Biochemist: An isoleucine flanked by glutamate and lysine stands out in a loop of our target, the hypervirulence associated protein TUDOR domain-containing protein.

The target sequence is: MSEEFKQGDKVEWKTSQGKTTGEVEKKLTSPTEIKGHHVAASKDHPEYLVKSEKTGKEAAHKPDALDKVEE

The starting antibody Fv is: VH: EVQLVQSGAEVKKPGSSVKVSCKASGGSFRYSLISWVRQAPGQGLEWMGAIFVIFDVTNYAQKFQGRVTITADESTSTAYMELSSLRSEDTAVYYCARKSLEGPPEYYWGQGTLVTVSS VL: NFMLTQPHSVSESPGKTVTISCTRSSGSITSSNVQWYQQRPGSAPTTVIYENSERPSGVPDRFSGSIDSSSNSASLTISGLKTEDEADYYCQSWDSSEGEMIFGGGTKLTVL

Co-folded model of the target and the binder:
């Protein structure tokens, strides 16, 4: 698996309110088993913590849910 | 290198509460799963609960549900475990253990905190 | 929750090999990764194996971990036993449906 995103990359993703944008905060490579907030990240299938530029809220997303925003 | 330093030993009476702290250094506290595990004298390891620090999400072992509260303070890189309604069988060494979410998922353990509950 | 069953004690001579088993009572051992911890008397546990078979930095390669799906168990194998290996050893896995960390009962290793 090649790395697709880096910390600081500007990205967009879909929400119920339409597309939103933000930045990649961190690559997660280890899962959590906490009930009610499962992150299925692994070394071979990382997930990315992203922070919304509008709200500052954070979420973990798989790479295929994120699009890099061109500068 | 991750280090976890816990608060000192405590002697408590039955019915009271104890709050143990666990200060992390040498790694990112924010990207951590912090578990609390206890060990009664001569006994094995017993999981109490954990906190997913980023999202402030906790999960508690069924045995301790209602008596344990786990919290984290990112500004001081410190996790806390509070156990209420103490009984003599709560006498144990209490450990915190940290797993990183951005690197190898191995646990690093604090030195332990002896809590003695006696009448 | 499931249980992880370990032998209470094992012993072996210096230079020999010992294997400590960890059998899962229900559900598959492969449902979650297995960790192994070493605890010397009076000390906190330290990780010797994570993700079934991976060694943390500084853990010698004479420690190895494995999974056997057919017996629904994990194993810790220590070759070339040394007297400093004398300790309690715990396996650990997660019950992902409940989000709970499950420890085995522990195994006391004696090196004679």
């Amino acid at each position: 698996m090649s790395e697709e995103f880096k910390q600081g990359d500007k990205v967009e993703w879909k929400t119920s309110q339409g597309k939103t944008t933000g930045e990649v905060e961190k690559k997660l490579t280890s899962p959590t088993e906490i009930k009610g907030h499962h992150v299925a990240a692994s070394k071979d299938h990382p997930e990315y913590l992203v922070k919304s530029e509008k709200t500052g809220k954070e979420a973990a997303h798989k790479p295929d849910a994120l699009d890099k925003v061109e500068e | 290198e991750v280090q976890l330093v816990q608060s000192g030993a405590e002697v408590k009476k039955p019915g009271s509460s104890v709050k143990v702290s666990c200060k992390a250094s040498g790694g990112s506290f924010r990207y951590s799963l912090i578990s609390w595990v206890r060990q009664a004298p001569g006994q094995g390891l017993e999981w109490m609960g954990a906190i997913f620090v980023i999202f402030d999400v906790t999960n508690y072992a069924q045995k301790f549900q209602g008596r344990v509260t786990i919290t984290a303070d990112e500004s001081t890189s410190t996790a806390y475990m509070e156990l209420s309604s103490l009984r003599s069988e709560d006498t144990a060494v209490y450990y915190c253990a940290r797993k990183s979410l951005e690197g190898p998922p191995e646990y690093y353990w604090g030195q332990g905190t002896l809590v003695t509950v006696s009448s | 929750n499931f249980m992880l069953t370990q032998p209470h004690s094992v012993s072996e001579s210096p230079g020999k090999t010992v294997t400590i088993s960890c059998t899962r009572s229900s559900g598959s051992i492969t449902s979650s990764n297995v960790q192994w911890y070493q605890q010397r008397p009076g000390s906190a546990p330290t990780t010797v194996i994570y993700e079934n078979s991976e060694r943390p930095s500084g853990v010698p390669d004479r420690f190895s971990g494995s999974i056997d799906s057919s017996s629904n168990s994990a194993s810790l194998t220590i070759s070339g036993l040394k007297t400093e290996d004398e300790a309690d050893y715990y396996c650990q896995s997660w019950d992902s449906s409940e989000g709970e960390m499950i420890f085995g009962g522990g195994t006391k290793l004696t090196v004679l």

Structural biologist: All structures and outcomes here are computed, not measured. Numbering is sequential along each chain, and residues marked heavy or light are the antibody's.

Biochemist: Is the variant changing heavy phenylalanine 55 to tyrosine worse at binding than the start?

Structural biologist: Yes, it's predicted to be worse. Neither design is placed reliably on the target, so contacts can't explain this CDR-H2 result. The start remains the template, our best design so far.

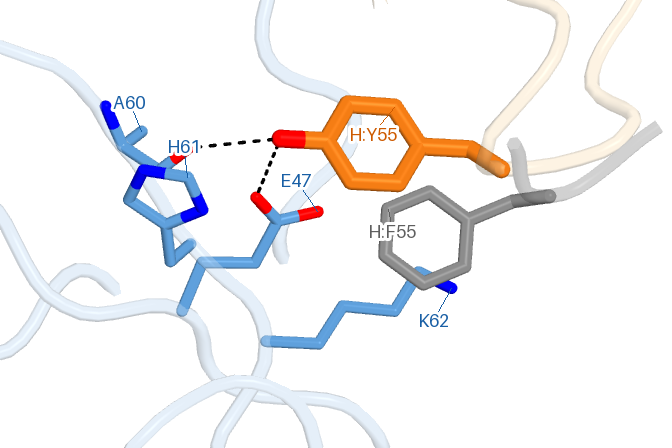
Heavy phenylalanine 55 (gray) to tyrosine (orange), with the old binder overlaid on the new pose near target Glu47 and His61 (blue). Dashes in these pictures mark polar contacts in a single prediction; the discussion ignores those that don't recur across predictions.

Biochemist: Does changing heavy arginine 30 to tryptophan, tyrosine 31 to glutamine and leucine 101 to serine make a better binder?

Structural biologist: No, a worse one in the predictions. These CDR-H1 and CDR-H3 substitutions leave the pose uncertain and the cause unknown.

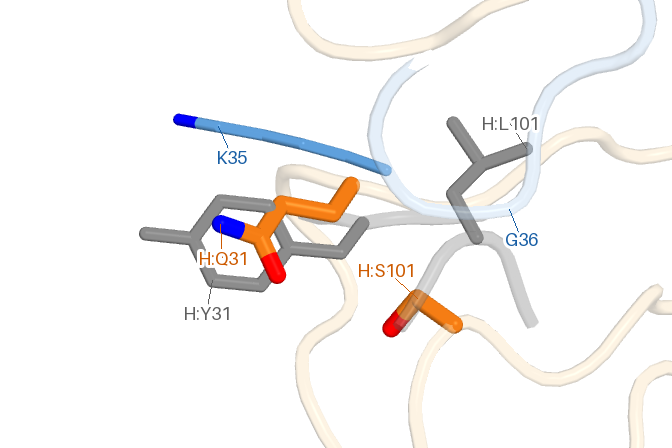
Heavy leucine 101 to serine and tyrosine 31 to glutamine, old binder overlaid on the new pose, near target Lys35 and Gly36.

Biochemist: Does light glycine 99 to tyrosine reduce affinity?

Structural biologist: No, predicted affinity increases. A credible pose appears, with this CDR-L3 tyrosine against target Lys35. Its ring probably gives the lysine's long hydrocarbon stem a surface that glycine lacks. This becomes the template.

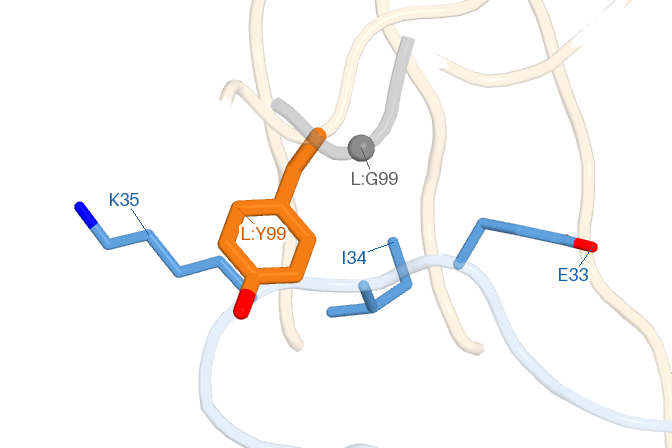
Light glycine 99 to tyrosine, beside target Glu33, Ile34 and Lys35.

Biochemist: Tell me whether heavy phenylalanine 52 to tyrosine, leucine 101 to isoleucine and glutamate 102 to aspartate affect binding.

Structural biologist: They seem to: predicted binding weakens greatly. In the template, heavy Phe52 nestles among target Thr32, Ile34, His37 and Val39, heavy Leu101 pairs its backbone with target Thr29 and Ser30, and heavy Glu102 forms a salt bridge with target Lys26. The variant has no dependable pose, and no substitution can be singled out.

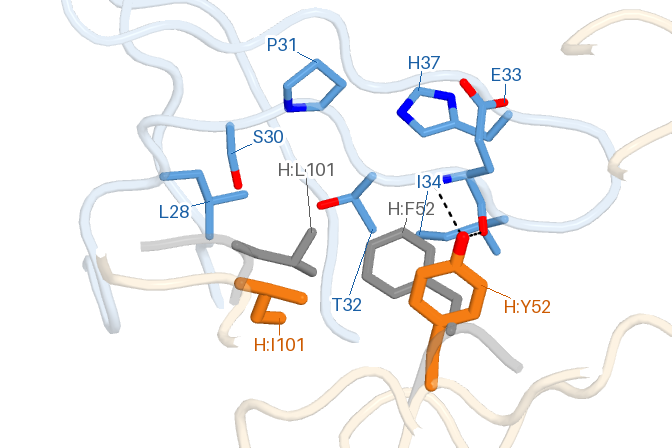
Heavy phenylalanine 52 to tyrosine and leucine 101 to isoleucine, near target Ser30, Thr32 and Ile34.

Biochemist: Does heavy phenylalanine 55 to glutamine reduce affinity?

Structural biologist: Yes, computed affinity drops sharply. The ring lies against target His37, Leu49, Glu58 and Ala59. Polar glutamine probably can't replace that broad packing surface, and the pose becomes uncertain.

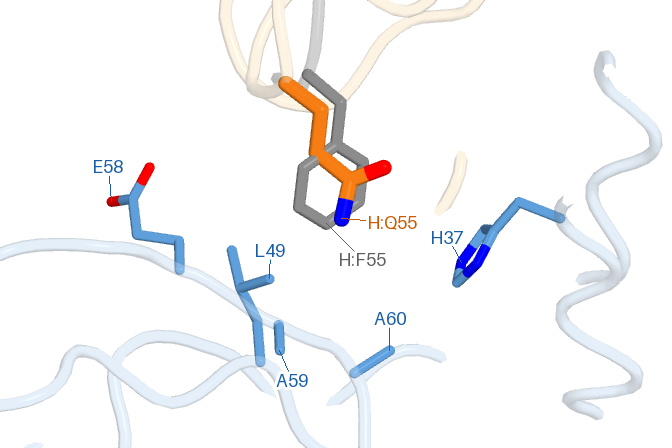
Heavy phenylalanine 55 to glutamine, near target His37, Leu49 and Glu58.

Biochemist: Do heavy phenylalanine 52 to alanine, serine 100 to alanine and glutamate 102 to aspartate improve complementarity?

Structural biologist: Yes, predicted binding improves greatly, giving a new template. Heavy Ala52 only grazes target Thr32 and Ile34, and heavy Ala100 loses a backbone hydrogen bond to target Ser30. Heavy Asp102 keeps the salt bridge to target Lys26 and now packs against it. With so much contact lost, the gain isn't readily explained, though smaller side chains might ease crowding.

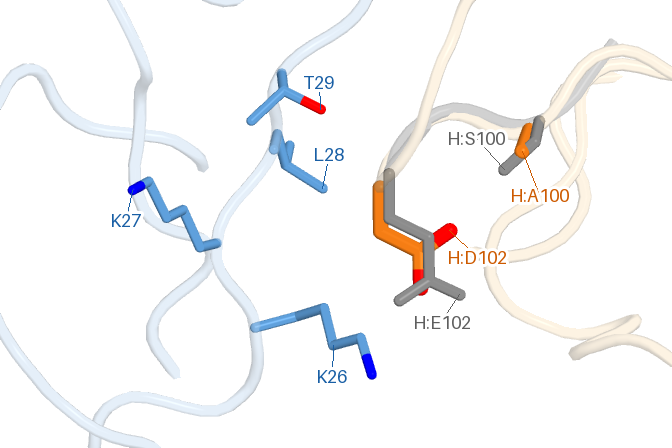
Heavy glutamate 102 to aspartate and serine 100 to alanine, beside target Lys26 through Thr29.

Biochemist: Is binding worse with heavy isoleucine 54 to valine, leucine 101 to valine and glycine 103 to alanine?

Structural biologist: No, it's predicted to be better. Heavy Val54 still meets target Leu49 and Glu58, and the CDR-H3 backbone bonds to target Thr29 and Ser30 persist. Elsewhere, heavy Leu33 and light Tyr99 now rest against target Glu33, and light Glu98 forms a salt bridge with target Lys35, suggesting a subtle resettling. All three substitutions join the template.

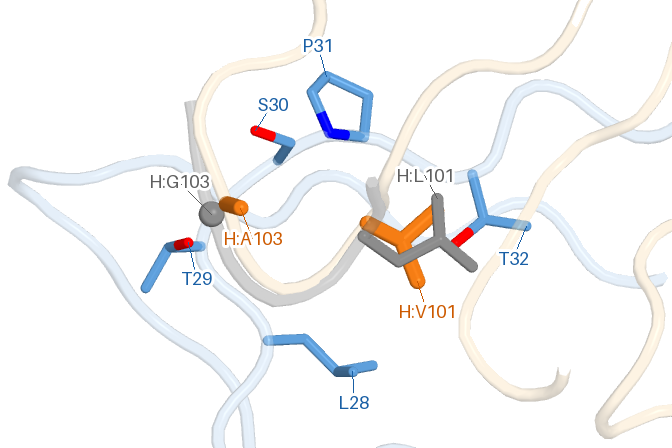
Heavy leucine 101 to valine and glycine 103 to alanine, beside target Thr29, Ser30 and Thr32.

Biochemist: Do heavy isoleucine 51 to tryptophan, proline 104 to leucine and proline 105 to threonine make a better binder?

Structural biologist: No, a far worse one by prediction, with no clear pose. Heavy Ile51 only brushes target Ile34, while both prolines sit by target Ser30. Added bulk or a floppier CDR-H3 could be responsible.

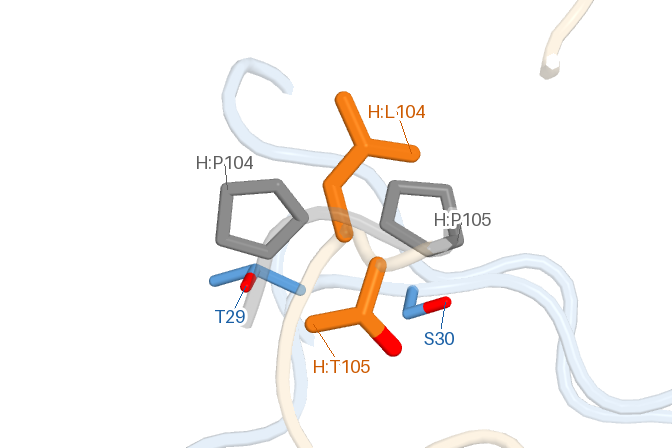
Heavy proline 104 to leucine and proline 105 to threonine, near target Thr29 and Ser30.

Biochemist: Does heavy tyrosine 31 to aspartate reduce affinity?

Structural biologist: Yes, predicted affinity falls steeply. The tyrosine hydrogen-bonds to target Glu25 and covers Glu25, Lys26 and Leu49. Aspartate removes the ring and would put negative charge beside a glutamate, plausibly explaining why no firm pose remains.

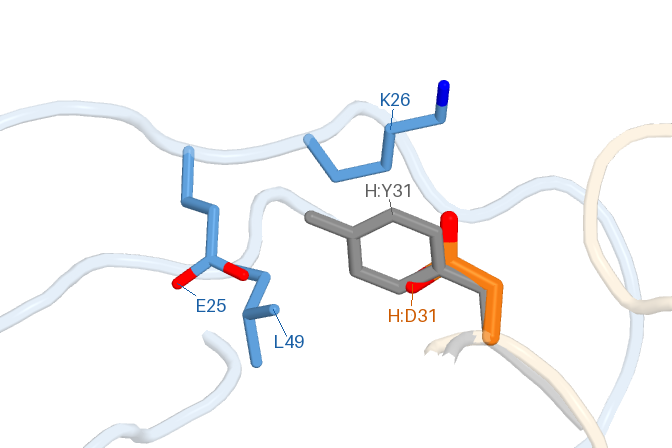
Heavy tyrosine 31 to aspartate, overlaid on the template's pose near target Glu25, Lys26 and Leu49.

Biochemist: Tell me whether heavy alanine 52 to methionine, heavy valine 101 to aspartate and light tryptophan 94 to arginine affect binding.

Structural biologist: They seem to: modelled binding weakens greatly. The original residues meet target Ile34, Thr32 and Glu33, respectively. The variant can't be placed reliably; perhaps bulk or charge disrupts that packing.

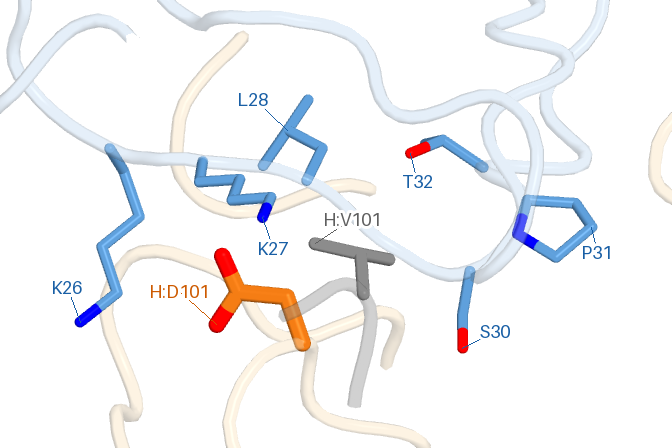
Heavy valine 101 to aspartate, overlaid on the template's pose near target Ser30 and Thr32.

Biochemist: Does heavy leucine 33 to alanine lower affinity?

Structural biologist: Yes, predicted affinity is far lower. Alanine doesn't reach target Glu33. Heavy Asn59 gains hydrogen bonds to the target backbone, but heavy Val101 leaves target Thr32, heavy Ala103 loses its bond to target Thr29, and light Glu98 loses its salt bridge. This CDR-H1 leucine apparently supports the surrounding interface.

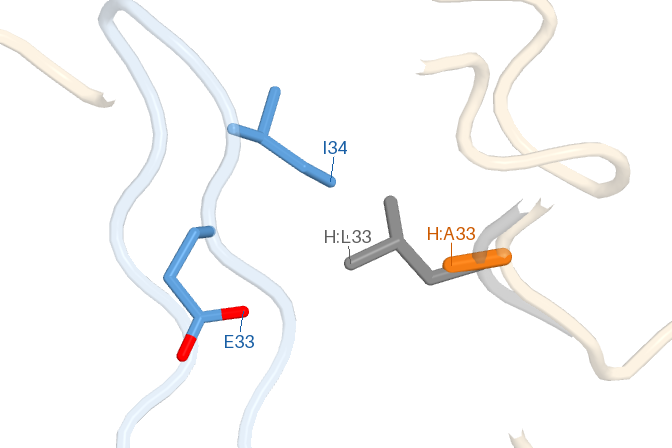
Heavy leucine 33 to alanine, beside target Glu33 and Ile34.

Biochemist: Do heavy arginine 30 to histidine, heavy valine 57 to leucine and light tryptophan 94 to tyrosine improve complementarity?

Structural biologist: No, predicted binding worsens greatly, and the pose is unresolved. Heavy Arg30 forms salt bridges with target Glu25 and Glu58, which shorter, mostly neutral histidine probably can't maintain. But heavy Val57 contacts target Ile34 and His37, and light Trp94 contacts target Glu33, so any of them could matter.

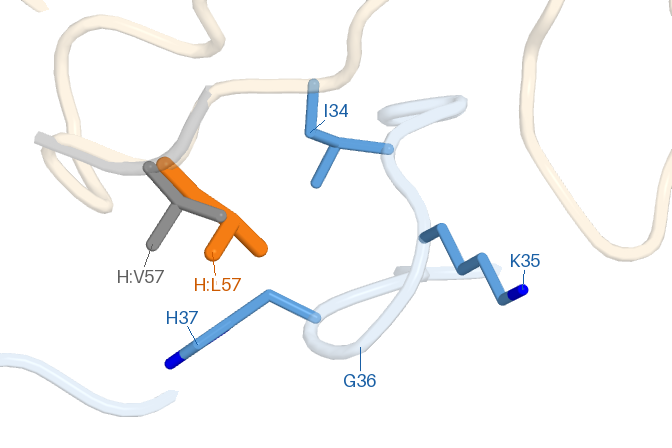
Heavy valine 57 to leucine, overlaid on the template's pose near target Ile34 and His37.

Biochemist: Is heavy tyrosine 31 to glutamate worse than the template?

Structural biologist: Yes, far worse in the predictions, with no settled pose. Extra reach over aspartate brings no rescue, consistent with a need for the ring or repulsion from target Glu25.

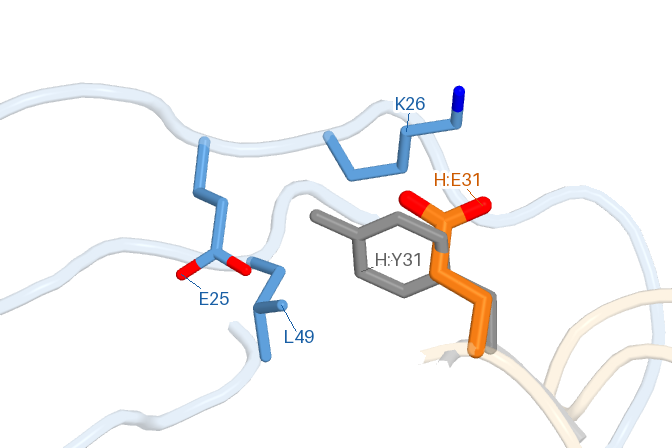
Heavy tyrosine 31 to glutamate, overlaid on the template's pose near target Glu25, Lys26 and Leu49.

Biochemist: Do heavy alanine 50 to leucine, heavy proline 105 to valine and light tyrosine 99 to threonine make a better binder?

Structural biologist: No, a much worse one is expected, and its placement is unclear. Light Tyr99 spans target Glu33, Ile34 and Lys35 and hydrogen-bonds to His38. Threonine is probably too short for that, though this trial also alters heavy residues beside target Ile34 and Ser30.

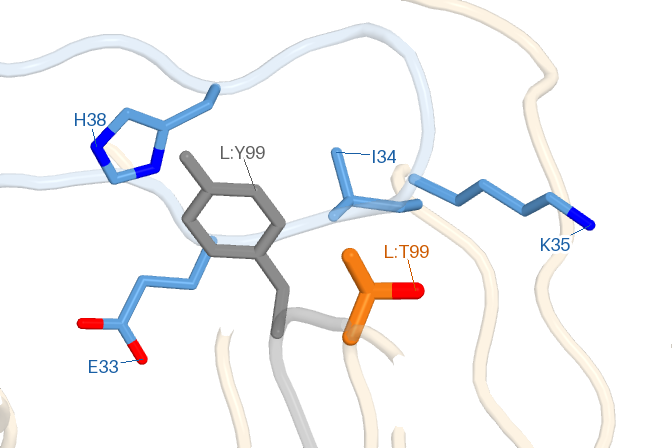
Light tyrosine 99 to threonine, near target Glu33, Lys35 and His38.

Biochemist: Do heavy asparagine 59 to phenylalanine, valine 101 to isoleucine and aspartate 102 to tyrosine reduce affinity?

Structural biologist: Yes, computed affinity decreases sharply, without a trustworthy pose. Tyrosine can't replace the salt bridge to target Lys26, and the other enlargements might crowd target Ile34, Lys35 and Thr32. Their effects can't be separated.

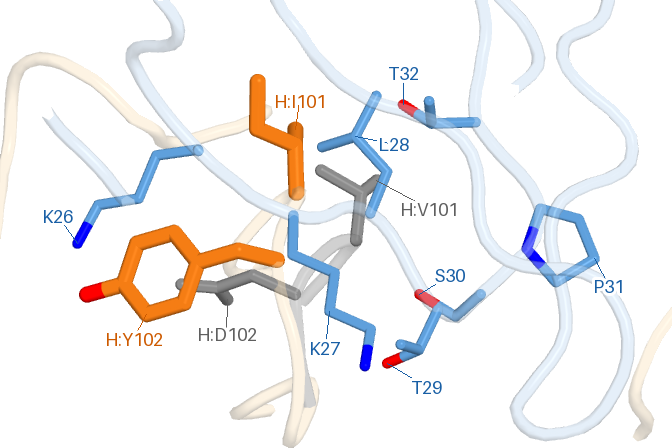
Heavy valine 101 to isoleucine and aspartate 102 to tyrosine, beside target Lys26 through Thr32.

Biochemist: Tell me whether heavy lysine 99 to leucine, valine 101 to leucine and alanine 103 to glycine affect binding.

Structural biologist: They seem to: predicted binding is much weaker. Heavy Lys99 forms a salt bridge with target Glu33 and hydrogen-bonds to target Pro31's backbone, whereas leucine merely skims target Ser30. The other substitutions restore earlier residues and keep their backbone bonds, so lysine's loss is a likely but unisolated cause. Light Glu98 also loses its salt bridge.

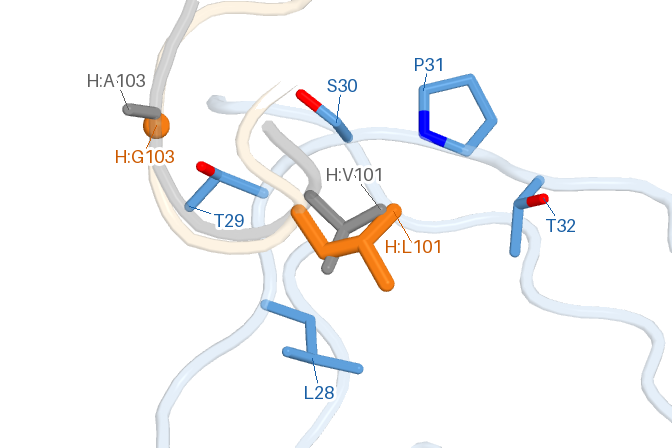
Heavy valine 101 to leucine and alanine 103 to glycine, beside target Thr29, Ser30 and Thr32.

Biochemist: Do heavy lysine 99 to arginine, light serine 32 to arginine and light tyrosine 99 to alanine reduce affinity?

Structural biologist: Yes, predicted affinity drops greatly, and the pose is doubtful. Light Ser32 has no consistent target contact to lose. Alanine removes the ring lying along the target loop, and heavy Arg99, though still positive, may fit poorly beside target Glu33.

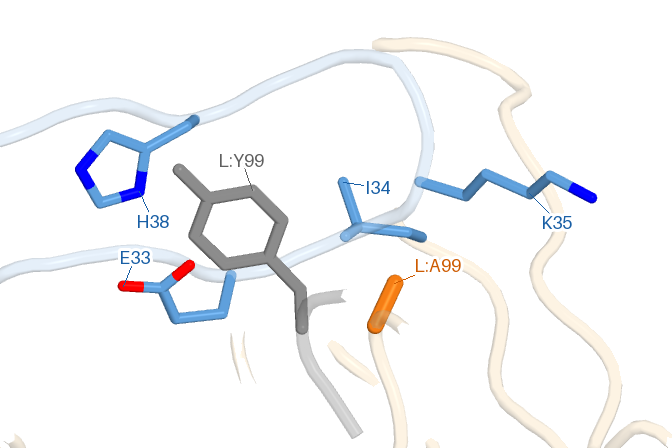
Light tyrosine 99 to alanine, near target Glu33, Lys35 and His38.

Biochemist: Do heavy valine 54 to histidine, valine 57 to tyrosine and alanine 103 to glutamate improve complementarity?

Structural biologist: No, modelled binding worsens greatly, with no convincing pose. Heavy Val54 fits against target Leu49 and Glu58, heavy Val57 against target Ile34 and His37, and heavy Ala103 beside target Thr29 and Ser30. Every replacement is larger, so crowding is plausible.

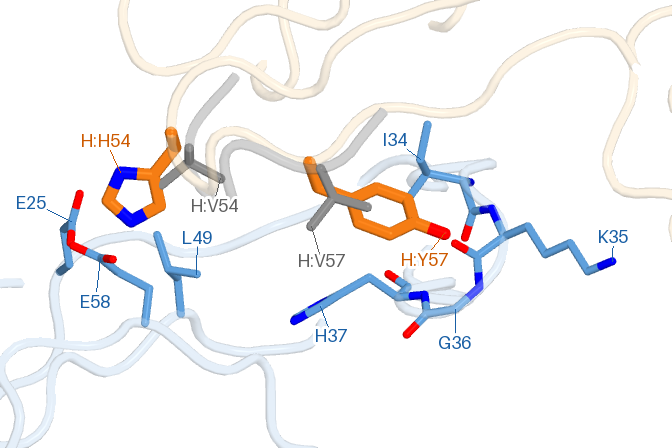
Heavy valine 54 to histidine and valine 57 to tyrosine, overlaid on the template's pose near target Ile34, His37, Leu49 and Glu58.

Biochemist: Which design ranks best overall?

Structural biologist: The template carrying light Tyr99 and heavy Ala52, Val54, Ala100, Val101, Asp102 and Ala103. It has a confidently modelled interface and is predicted to bind far better than the start.

Its sequence is: VH: EVQLVQSGAEVKKPGSSVKVSCKASGGSFRYSLISWVRQAPGQGLEWMGAIAVVFDVTNYAQKFQGRVTITADESTSTAYMELSSLRSEDTAVYYCARKAVDAPPEYYWGQGTLVTVSS VL: NFMLTQPHSVSESPGKTVTISCTRSSGSITSSNVQWYQQRPGSAPTTVIYENSERPSGVPDRFSGSIDSSSNSASLTISGLKTEDEADYYCQSWDSSEYEMIFGGGTKLTVL

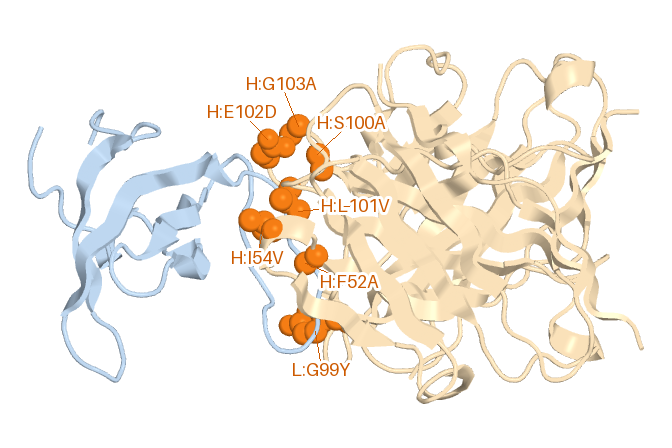
The final complex, with the target pale blue, the binder pale orange and side chains differing from the start as orange spheres.

Biochemist: What does this target want from a binder?

Structural biologist: Single substitutions give the clearest evidence. The predictions favor aromatic rings at heavy 31 and 55, around target Leu49, and at light 99, along target Lys35, plus leucine at heavy 33 against target Glu33.

Less directly, they favor matched charges: heavy Arg30 with target Glu25 and Glu58, heavy Lys99 with target Glu33, heavy Asp102 with target Lys26, and light Glu98 with target Lys35. They also favor compact nonpolar residues at heavy 52, 54, 57, 101 and 103, with CDR-H3's backbone bonded to target Thr29 and Ser30. They argue against acids at heavy 31, removing the key rings, and adding bulk or charge at those compact positions.